The target is a deazaflavin-dependent oxidoreductase of the nitroreductase family, from Actinoplanes.

Target sequence: MSASERTHRHEAVRQFTKHVLNPAMRKVAGRRHWYAAALHHIGRTSGRAYLTPVVAEPVPGGFIIPMPYGTGVDWLGNLRAAGRGTIDLHGRRSTITGFQVIGPDVALPRVRPARRRVWRRLNVKEFLYADAVQDS

Starting nanobody, numbered sequentially along the chain: DVQLVESGGGLVQPGGSLRLSCAASESIFRRYSMAWYRQGPGEQRELVAVITSRGDAFYADSVKGRFTISRDNAKNMVYLLMSNLRPEDTAVYYCNRGLTSPWGQGTQVTVSS

Structure prediction before any mutation:
Amino acid sequence: MSASERTHRHEAVRQFTKHVLNPAMRKVAGRRHWYAAALHHIGRTSGRAYLTPVVAEPVPGGFIIPMPYGTGVDWLGNLRAAGRGTIDLHGRRSTITGFQVIGPDVALPRVRPARRRVWRRLNVKEFLYADAVQDS
Amino acid sequence: DVQLVESGGGLVQPGGSLRLSCAASESIFRRYSMAWYRQGPGEQRELVAVITSRGDAFYADSVKGRFTISRDNAKNMVYLLMSNLRPEDTAVYYCNRGLTSPWGQGTQVTVSS
């Protein structure tokens, strides 16, 4: 990993920590007019319900969620164990499943240009694709 | 339990084509995105393509323009049409429903002159 890549990873973590993963965000994530989504997941050991603020970009078939802290985060482990979770975004609730870890070459072409530019500049290396469960 | 069976691999010359198939046993197949992954000798498994439940396709840069993922929900099948194959495409190819599904045996693709 180059020095430039390490610098961008640290910046991505810093930006997400500052603007997304903070105590106040738990109160507003998922609201109709707020940018951050609320990811609901069940603890794989505790059985308890947790809420984690995330950025979730709607795409055809589901959501793309950047993972600046890598794939070792507890919420991903919880989603993997349960096989599903729930996202609240802009006041709408979706059941999510079918989780795929994807790279920026797969993720970035599918997101809005403004968000693509931010995520590319921050050099986010891992993303989660999640199916939104369709009515049927 | 979901069972996924990959097939269609083989030995092919550079520039050749193959179509891989993935048969799923699960009756709710059409509700999930499906993906092809590959693993070359001594390499980590990498994503190749994703097809969403709605039929939208995503591709890794290394295969974009050469590979096409598709699905037939009536038959519970996913396909990977590989064109203009290169030696670096040599790998075991795996079909997968997502992080929560076990891996199948895969199907070997070998591109060699």

All structures and binding effects here are computed predictions that would need confirming by experiment.

Briefly, what does the nanobody mutation D56F do to binding?

Prediction: little or nothing. In CDR2, D56 only grazes the target's P60, while phenylalanine packs against it. An aromatic ring suits a proline surface, but this contact alone brings no clear gain, and the starting design remains the current lead.

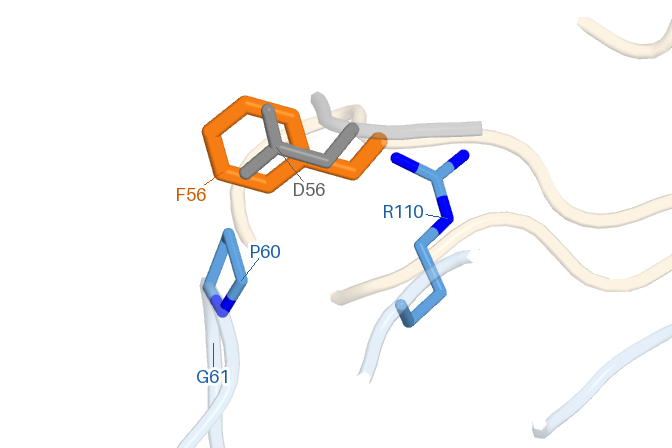
D56F near target P60, G61 and R110, with the old side chain gray, the new one orange and target residues blue. The close-ups each come from a single predicted structure, whose polar contacts are dashed; the discussion ignores those that don't recur across predictions.

Can you tell me what S33L with L99N does to affinity for the target?

Prediction: it lowers it, and the mutant has no reliable pose. In CDR1, S33 hydrogen-bonds to the target's D131 and G98 backbone, and leucine has no hydroxyl to offer. In CDR3, L99 packs against target L76, R80, F99 and V101, a largely nonpolar patch less suited to asparagine. Either mutation could be responsible.

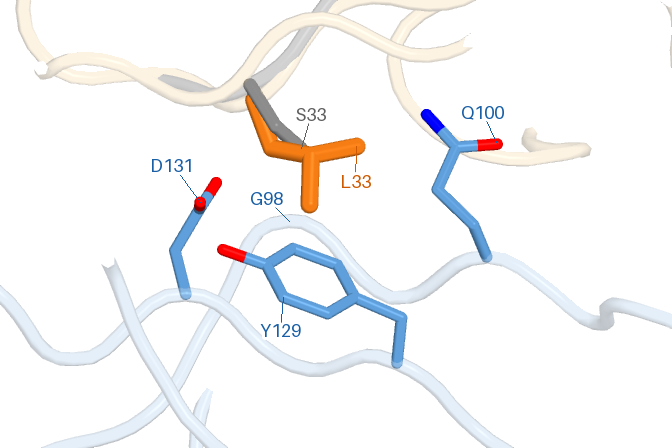
S33L, laid onto the earlier design's pose, with target G98, Q100, Y129 and D131.

S53K would impair recognition of the target. True?

Prediction: true, recognition would be impaired. S53 in CDR2 lightly touches the target's D131 and Q134. Lysine might seem a natural partner for that aspartate, yet the mutant cannot be placed with confidence. Perhaps the long side chain lacks room.

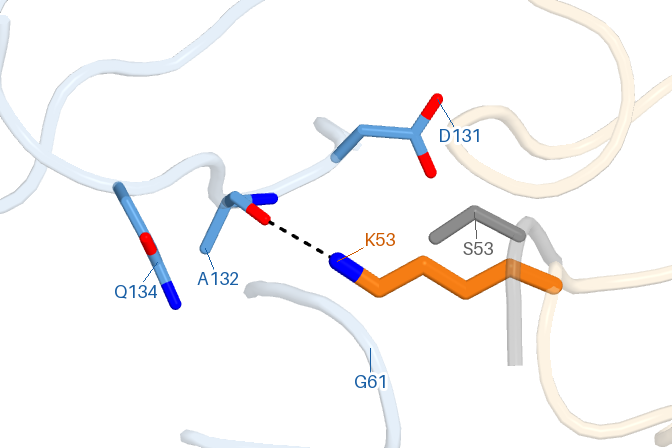
S53K with target G61, D131, A132 and Q134.

What about L99P with S101A and binding?

Prediction: they impair it, leaving the pose uncertain. Besides its packing, L99 makes a backbone hydrogen bond with the backbone of target F99. Proline lacks an amide hydrogen and restricts the loop, so it may upset that pairing. Its CDR3 neighbour S101 has no steady target contact, making L99P the likelier cause, though neither is tested alone.

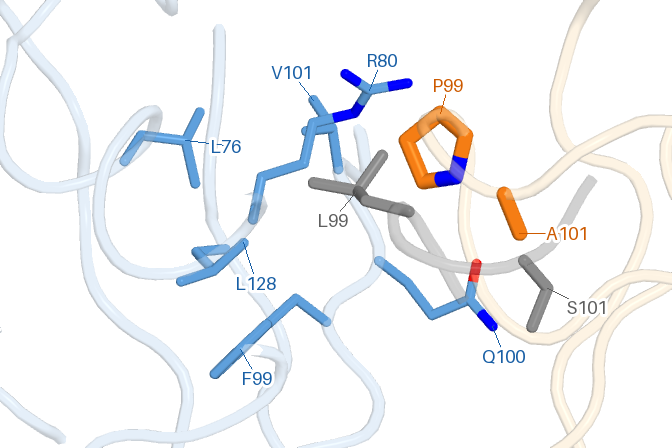
L99P and S101A, laid onto the earlier design's pose, with target L76, R80, F99 and V101.

Tell me, what does Y32K do to affinity?

Prediction: it lowers it. Y32 in CDR1 packs against T97 on a target strand, and with lysine no dependable pose emerges. A flexible, charged chain is probably a poor substitute for the ring against this uncharged residue.

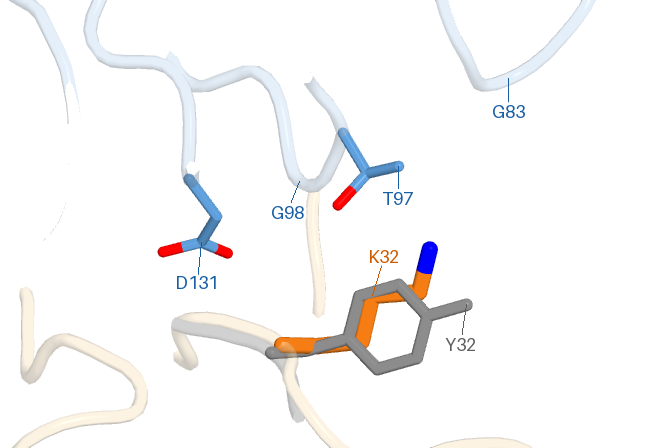
Y32K with target G83, T97, G98 and D131.

T52W with L99M would impair recognition. True?

Prediction: true, and severely, with no trustworthy pose. T52 in CDR2 already rests against the target's Y129, so tryptophan may be too large. Methionine keeps nanobody position 99 nonpolar but gives up leucine's branched shape. Their separate effects are unknown.

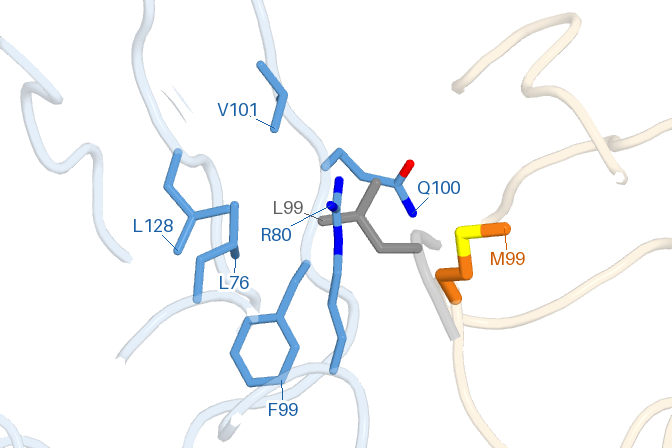
L99M with target L76, R80, F99 and V101.

Briefly, how does R54P bear on binding?

Prediction: hardly at all. R54 in CDR2 packs against the target's G61, and proline does the same. This contact apparently needs neither length nor positive charge. With no gain, the mutation is not kept.

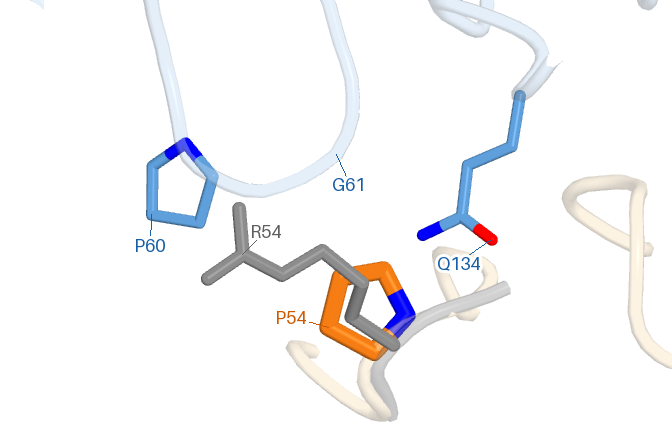
R54P with target P60, G61 and Q134.

What do L99I and T100N together do to affinity?

Prediction: they leave it about the same. Isoleucine keeps the packing on target L76, R80 and F99 and the backbone bond to F99, while trading V101 for Q100. Next along CDR3, asparagine retains threonine's contact with target R80 and adds G83. Another branched, nonpolar residue seems acceptable here, but the current lead stands.

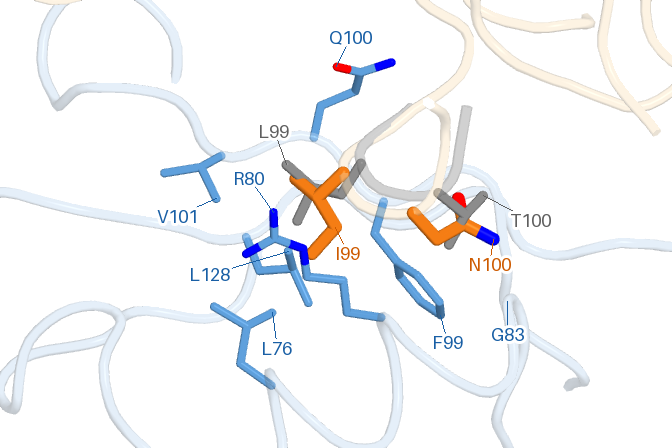
L99I and T100N with target L76, R80, G83, F99, Q100 and V101.

D56N with F58L would impair recognition. True?

Prediction: not true; recognition stays roughly steady. Asparagine packs on the target's P60, which aspartate only brushes. Also in CDR2, F58 lies against target V106, R110 and Y129, and the smaller leucine keeps the first two. A small gain may offset a small loss, and neither mutation is adopted.

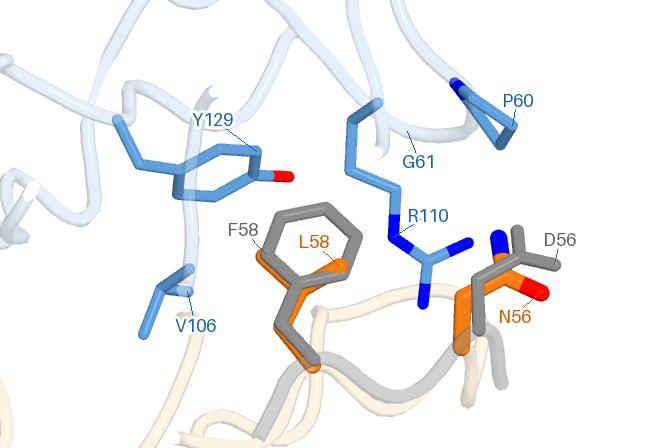
F58L and D56N with target P60, G61, V106, R110 and Y129.

And D56S with F58Y: what happens to binding?

Prediction: they impair it greatly, and the model finds no convincing pose. D56 has little target contact to lose, so suspicion falls on tyrosine, whose hydroxyl may fit badly where F58 meets target V106, R110 and Y129. The serine cannot be ruled out.

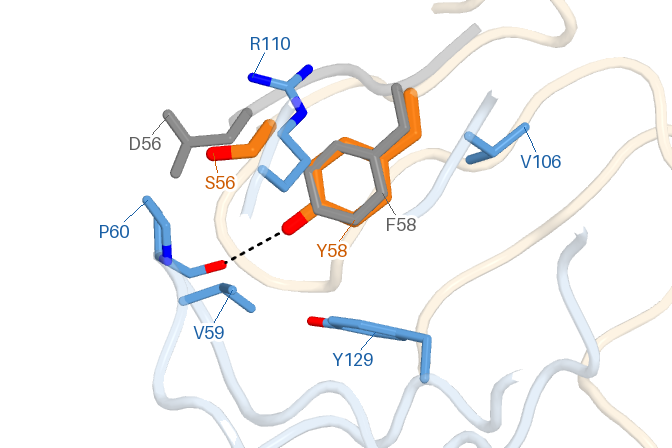
F58Y and D56S with target V59, P60, V106, R110 and Y129.

Can you say what Y32W with G98L does to affinity?

Prediction: it lowers it sharply, with no secure placement on the target. Tryptophan enlarges the ring that rests on target T97. Leucine adds a side chain where the nanobody's G98, in CDR3, just skims target F99 and Q100. Crowding at either site, or lost glycine flexibility, could explain the result.

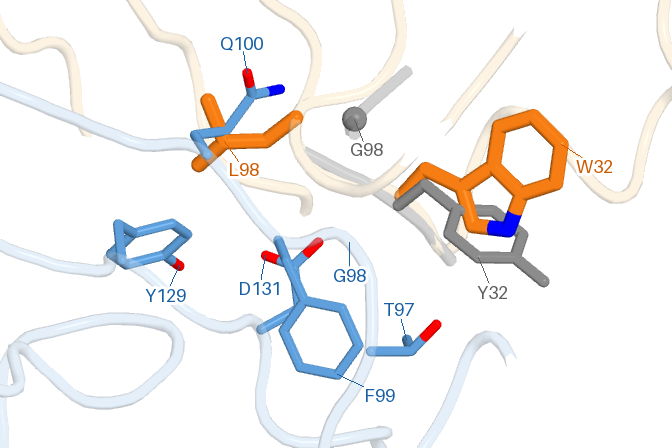
G98L and Y32W, laid onto the earlier design's pose, with target T97, G98, F99 and Q100.

Y32T with T52G would impair recognition. True?

Prediction: not true; recognition would improve greatly. Both residues shrink and give up their packing. T32 now only brushes target T97, G98 and D131, and G52 only brushes Y129 and D131. Meanwhile, the nanobody's S33 gains a hydrogen bond to target Q100. Removing bulk may let the loops settle better against the target's strands, although the credit cannot be divided. This mutant becomes the current lead.

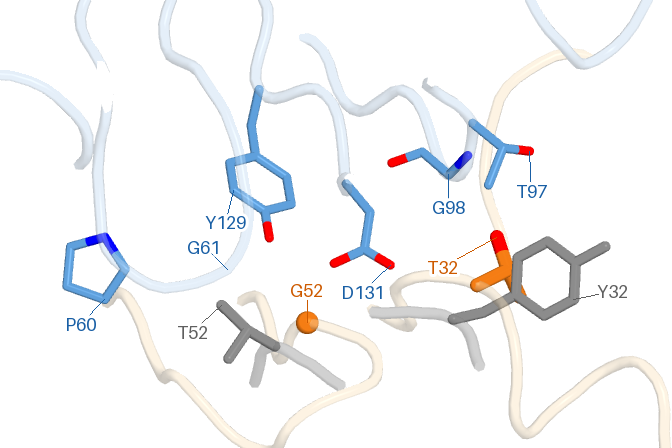
Y32T and T52G with target T97, G98, Y129 and D131.

Briefly, what do V50Y and D56E do to binding?

Prediction: they impair it badly, and the pose becomes unreliable. In the current lead, V50 of CDR2 packs on target Q100, and D56 now packs on target P60. Tyrosine may overfill the valine's space, while glutamate extends a negative charge beside a nonpolar ring. Either could contribute.

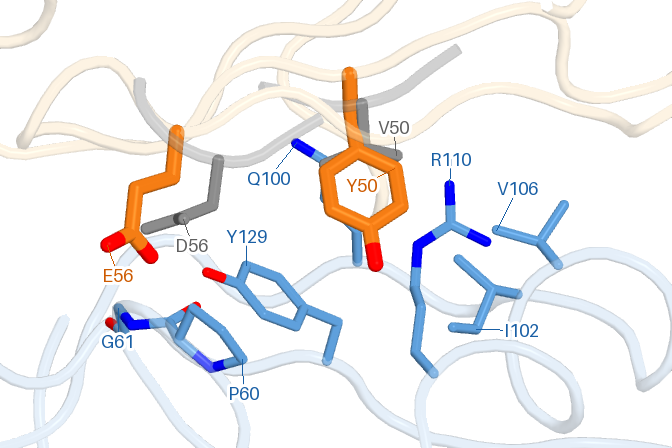
V50Y and D56E with target P60, Q100, I102 and Y129.

Tell me, what does D56N with Y59R do to affinity?

Prediction: it lowers it. N56 keeps the packing on target P60 and adds hydrogen bonds to the P60 backbone and Y129. Arginine at CDR2 position 59, like the tyrosine before it, scarcely reaches target D105 and V106. However, the nanobody's framework residue D61 loses its packing and backbone hydrogen bond with D105. That loss may outweigh the new bonds, so look beyond the mutated residues.

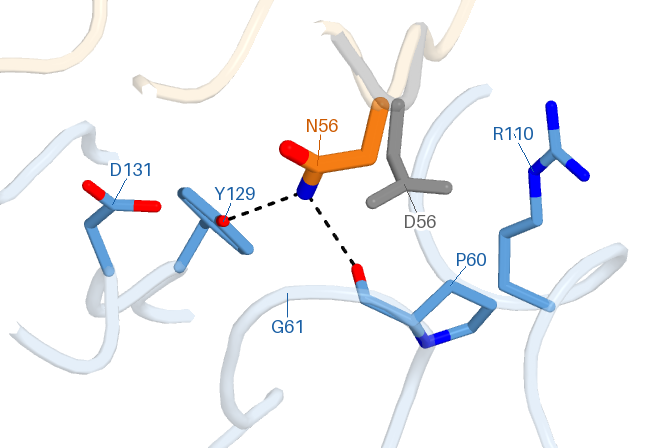
D56N with target P60, G61, R110, Y129 and D131.

S53N with N96R would impair recognition. True?

Prediction: true, markedly so, and no credible pose remains. In the current lead, S53 hydrogen-bonds to target D131 through both backbone and side chain, a geometry asparagine may not reproduce. N96 in CDR3 is only in light contact with target Q100, and arginine brings bulk and charge there. The earlier S53K result also suggests a need for a small residue at 53, but N96R may share the blame.

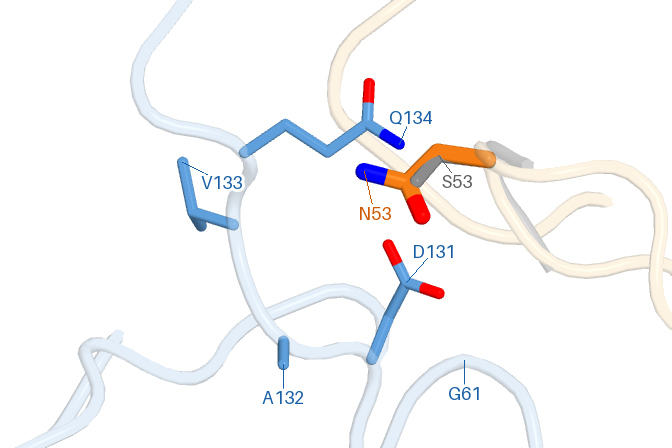
S53N, laid onto the earlier design's pose, with target G61, D131, A132, V133 and Q134.

What about M34L with F58L and binding?

Prediction: they improve it. At CDR1 position 34, leucine grazes target Q100 just as methionine does. L58 packs on target V106, R110 and Y129, the same partners as phenylalanine. The contacts do not explain the gain, and since F58L earlier came in a neutral pair on a different background, neither mutation can claim it alone. Both join the current lead.

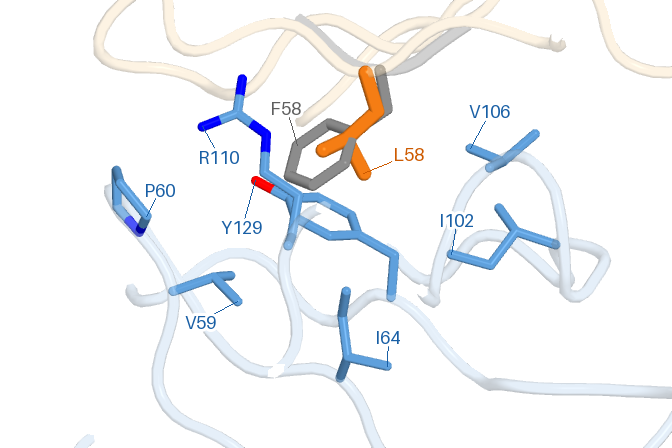
F58L with target I102, V106, R110 and Y129.

What does L99Y do to affinity for the target?

Prediction: it lowers it. L99 packs on target L76, R80 and F99, and its backbone hydrogen-bonds to R80 and F99. Tyrosine keeps only the packing on R80. The nanobody's S33 picks up packing and a backbone hydrogen bond with target D131, evidently too little to compensate. The larger ring probably cannot sit where leucine does.

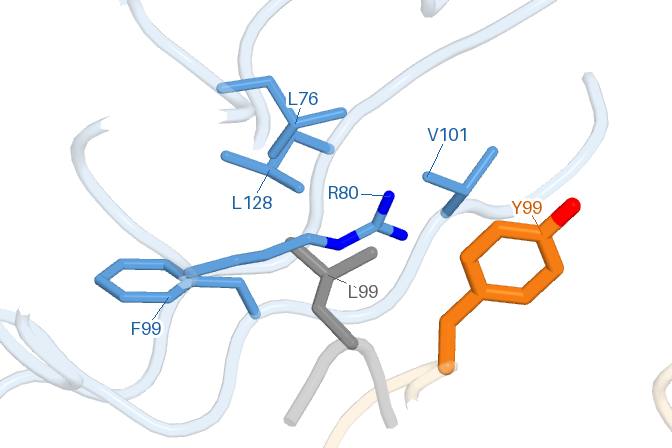
L99Y with target L76, R80, F99 and V101.

D56F, made on the current lead, would impair recognition. True?

Prediction: not true; recognition would improve. Aspartate packs only on target P60, whereas phenylalanine reaches V59, P60, G61, R110 and Y129, covering nonpolar surface well suited to a ring. The mutation is kept. On the starting design it reached only P60 and made little difference, so the intervening mutations, perhaps the smaller residues at nearby 52 and 58, seem to have opened this fit.

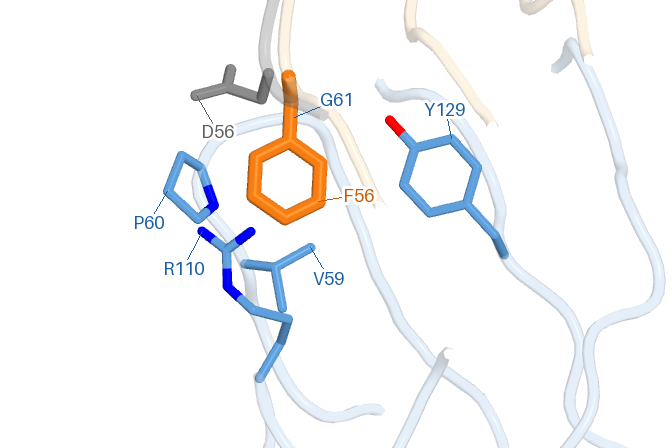
D56F with target V59, P60, G61, R110 and Y129.

The best design overall carries Y32T, M34L, T52G, D56F and F58L. It has a confidently modelled interface and is predicted to bind far better than the starting nanobody.

Final sequence: DVQLVESGGGLVQPGGSLRLSCAASESIFRRTSLAWYRQGPGEQRELVAVIGSRGFALYADSVKGRFTISRDNAKNMVYLLMSNLRPEDTAVYYCNRGLTSPWGQGTQVTVSS

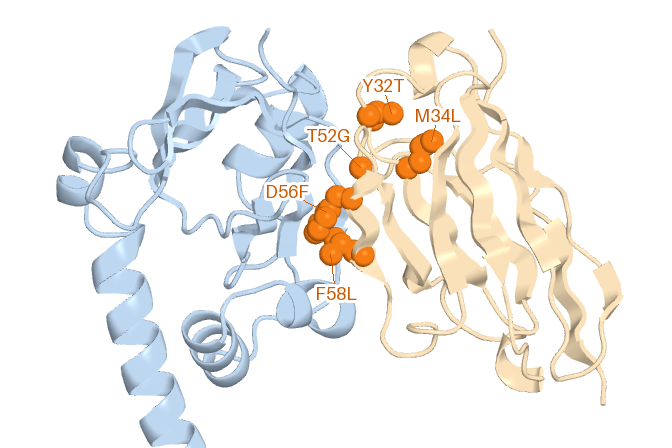
The whole final complex, with the target pale blue, the nanobody pale orange and side chains that differ from the start as orange spheres.

So what does this target want from a binder? The predictions favor small polar side chains along its strands. The nanobody's S33 hydrogen-bonds to target Q100 and the G98 backbone, and S53 to D131. Nanobody Y37 and the R97 backbone also bond to target Q100. Small residues at nanobody positions 32 and 52 are favored as a pair.

Around this polar centre, the predictions favor well-fitted nonpolar groups. These are a branched residue such as leucine at nanobody position 99 against target L76, R80 and F99, leucine at 58 against V106, R110 and Y129, and, in the improved background, phenylalanine at 56 across V59 to G61. Nanobody L47 covers target I102 and V106, and V50 meets Q100 and Y129. The backbone bond from nanobody D61 to target D105 looks worth preserving despite their like charges.

The predictions argue against lysine at nanobody positions 32 and 53, and tyrosine at 99. With less certainty, because these come only in pairs, they also disfavor added bulk at 32, 33, 50, 52, 96 or 98, tyrosine at 58, and proline or asparagine at 99. A mutation that does nothing in one design may still be worth retrying once its neighbours have changed.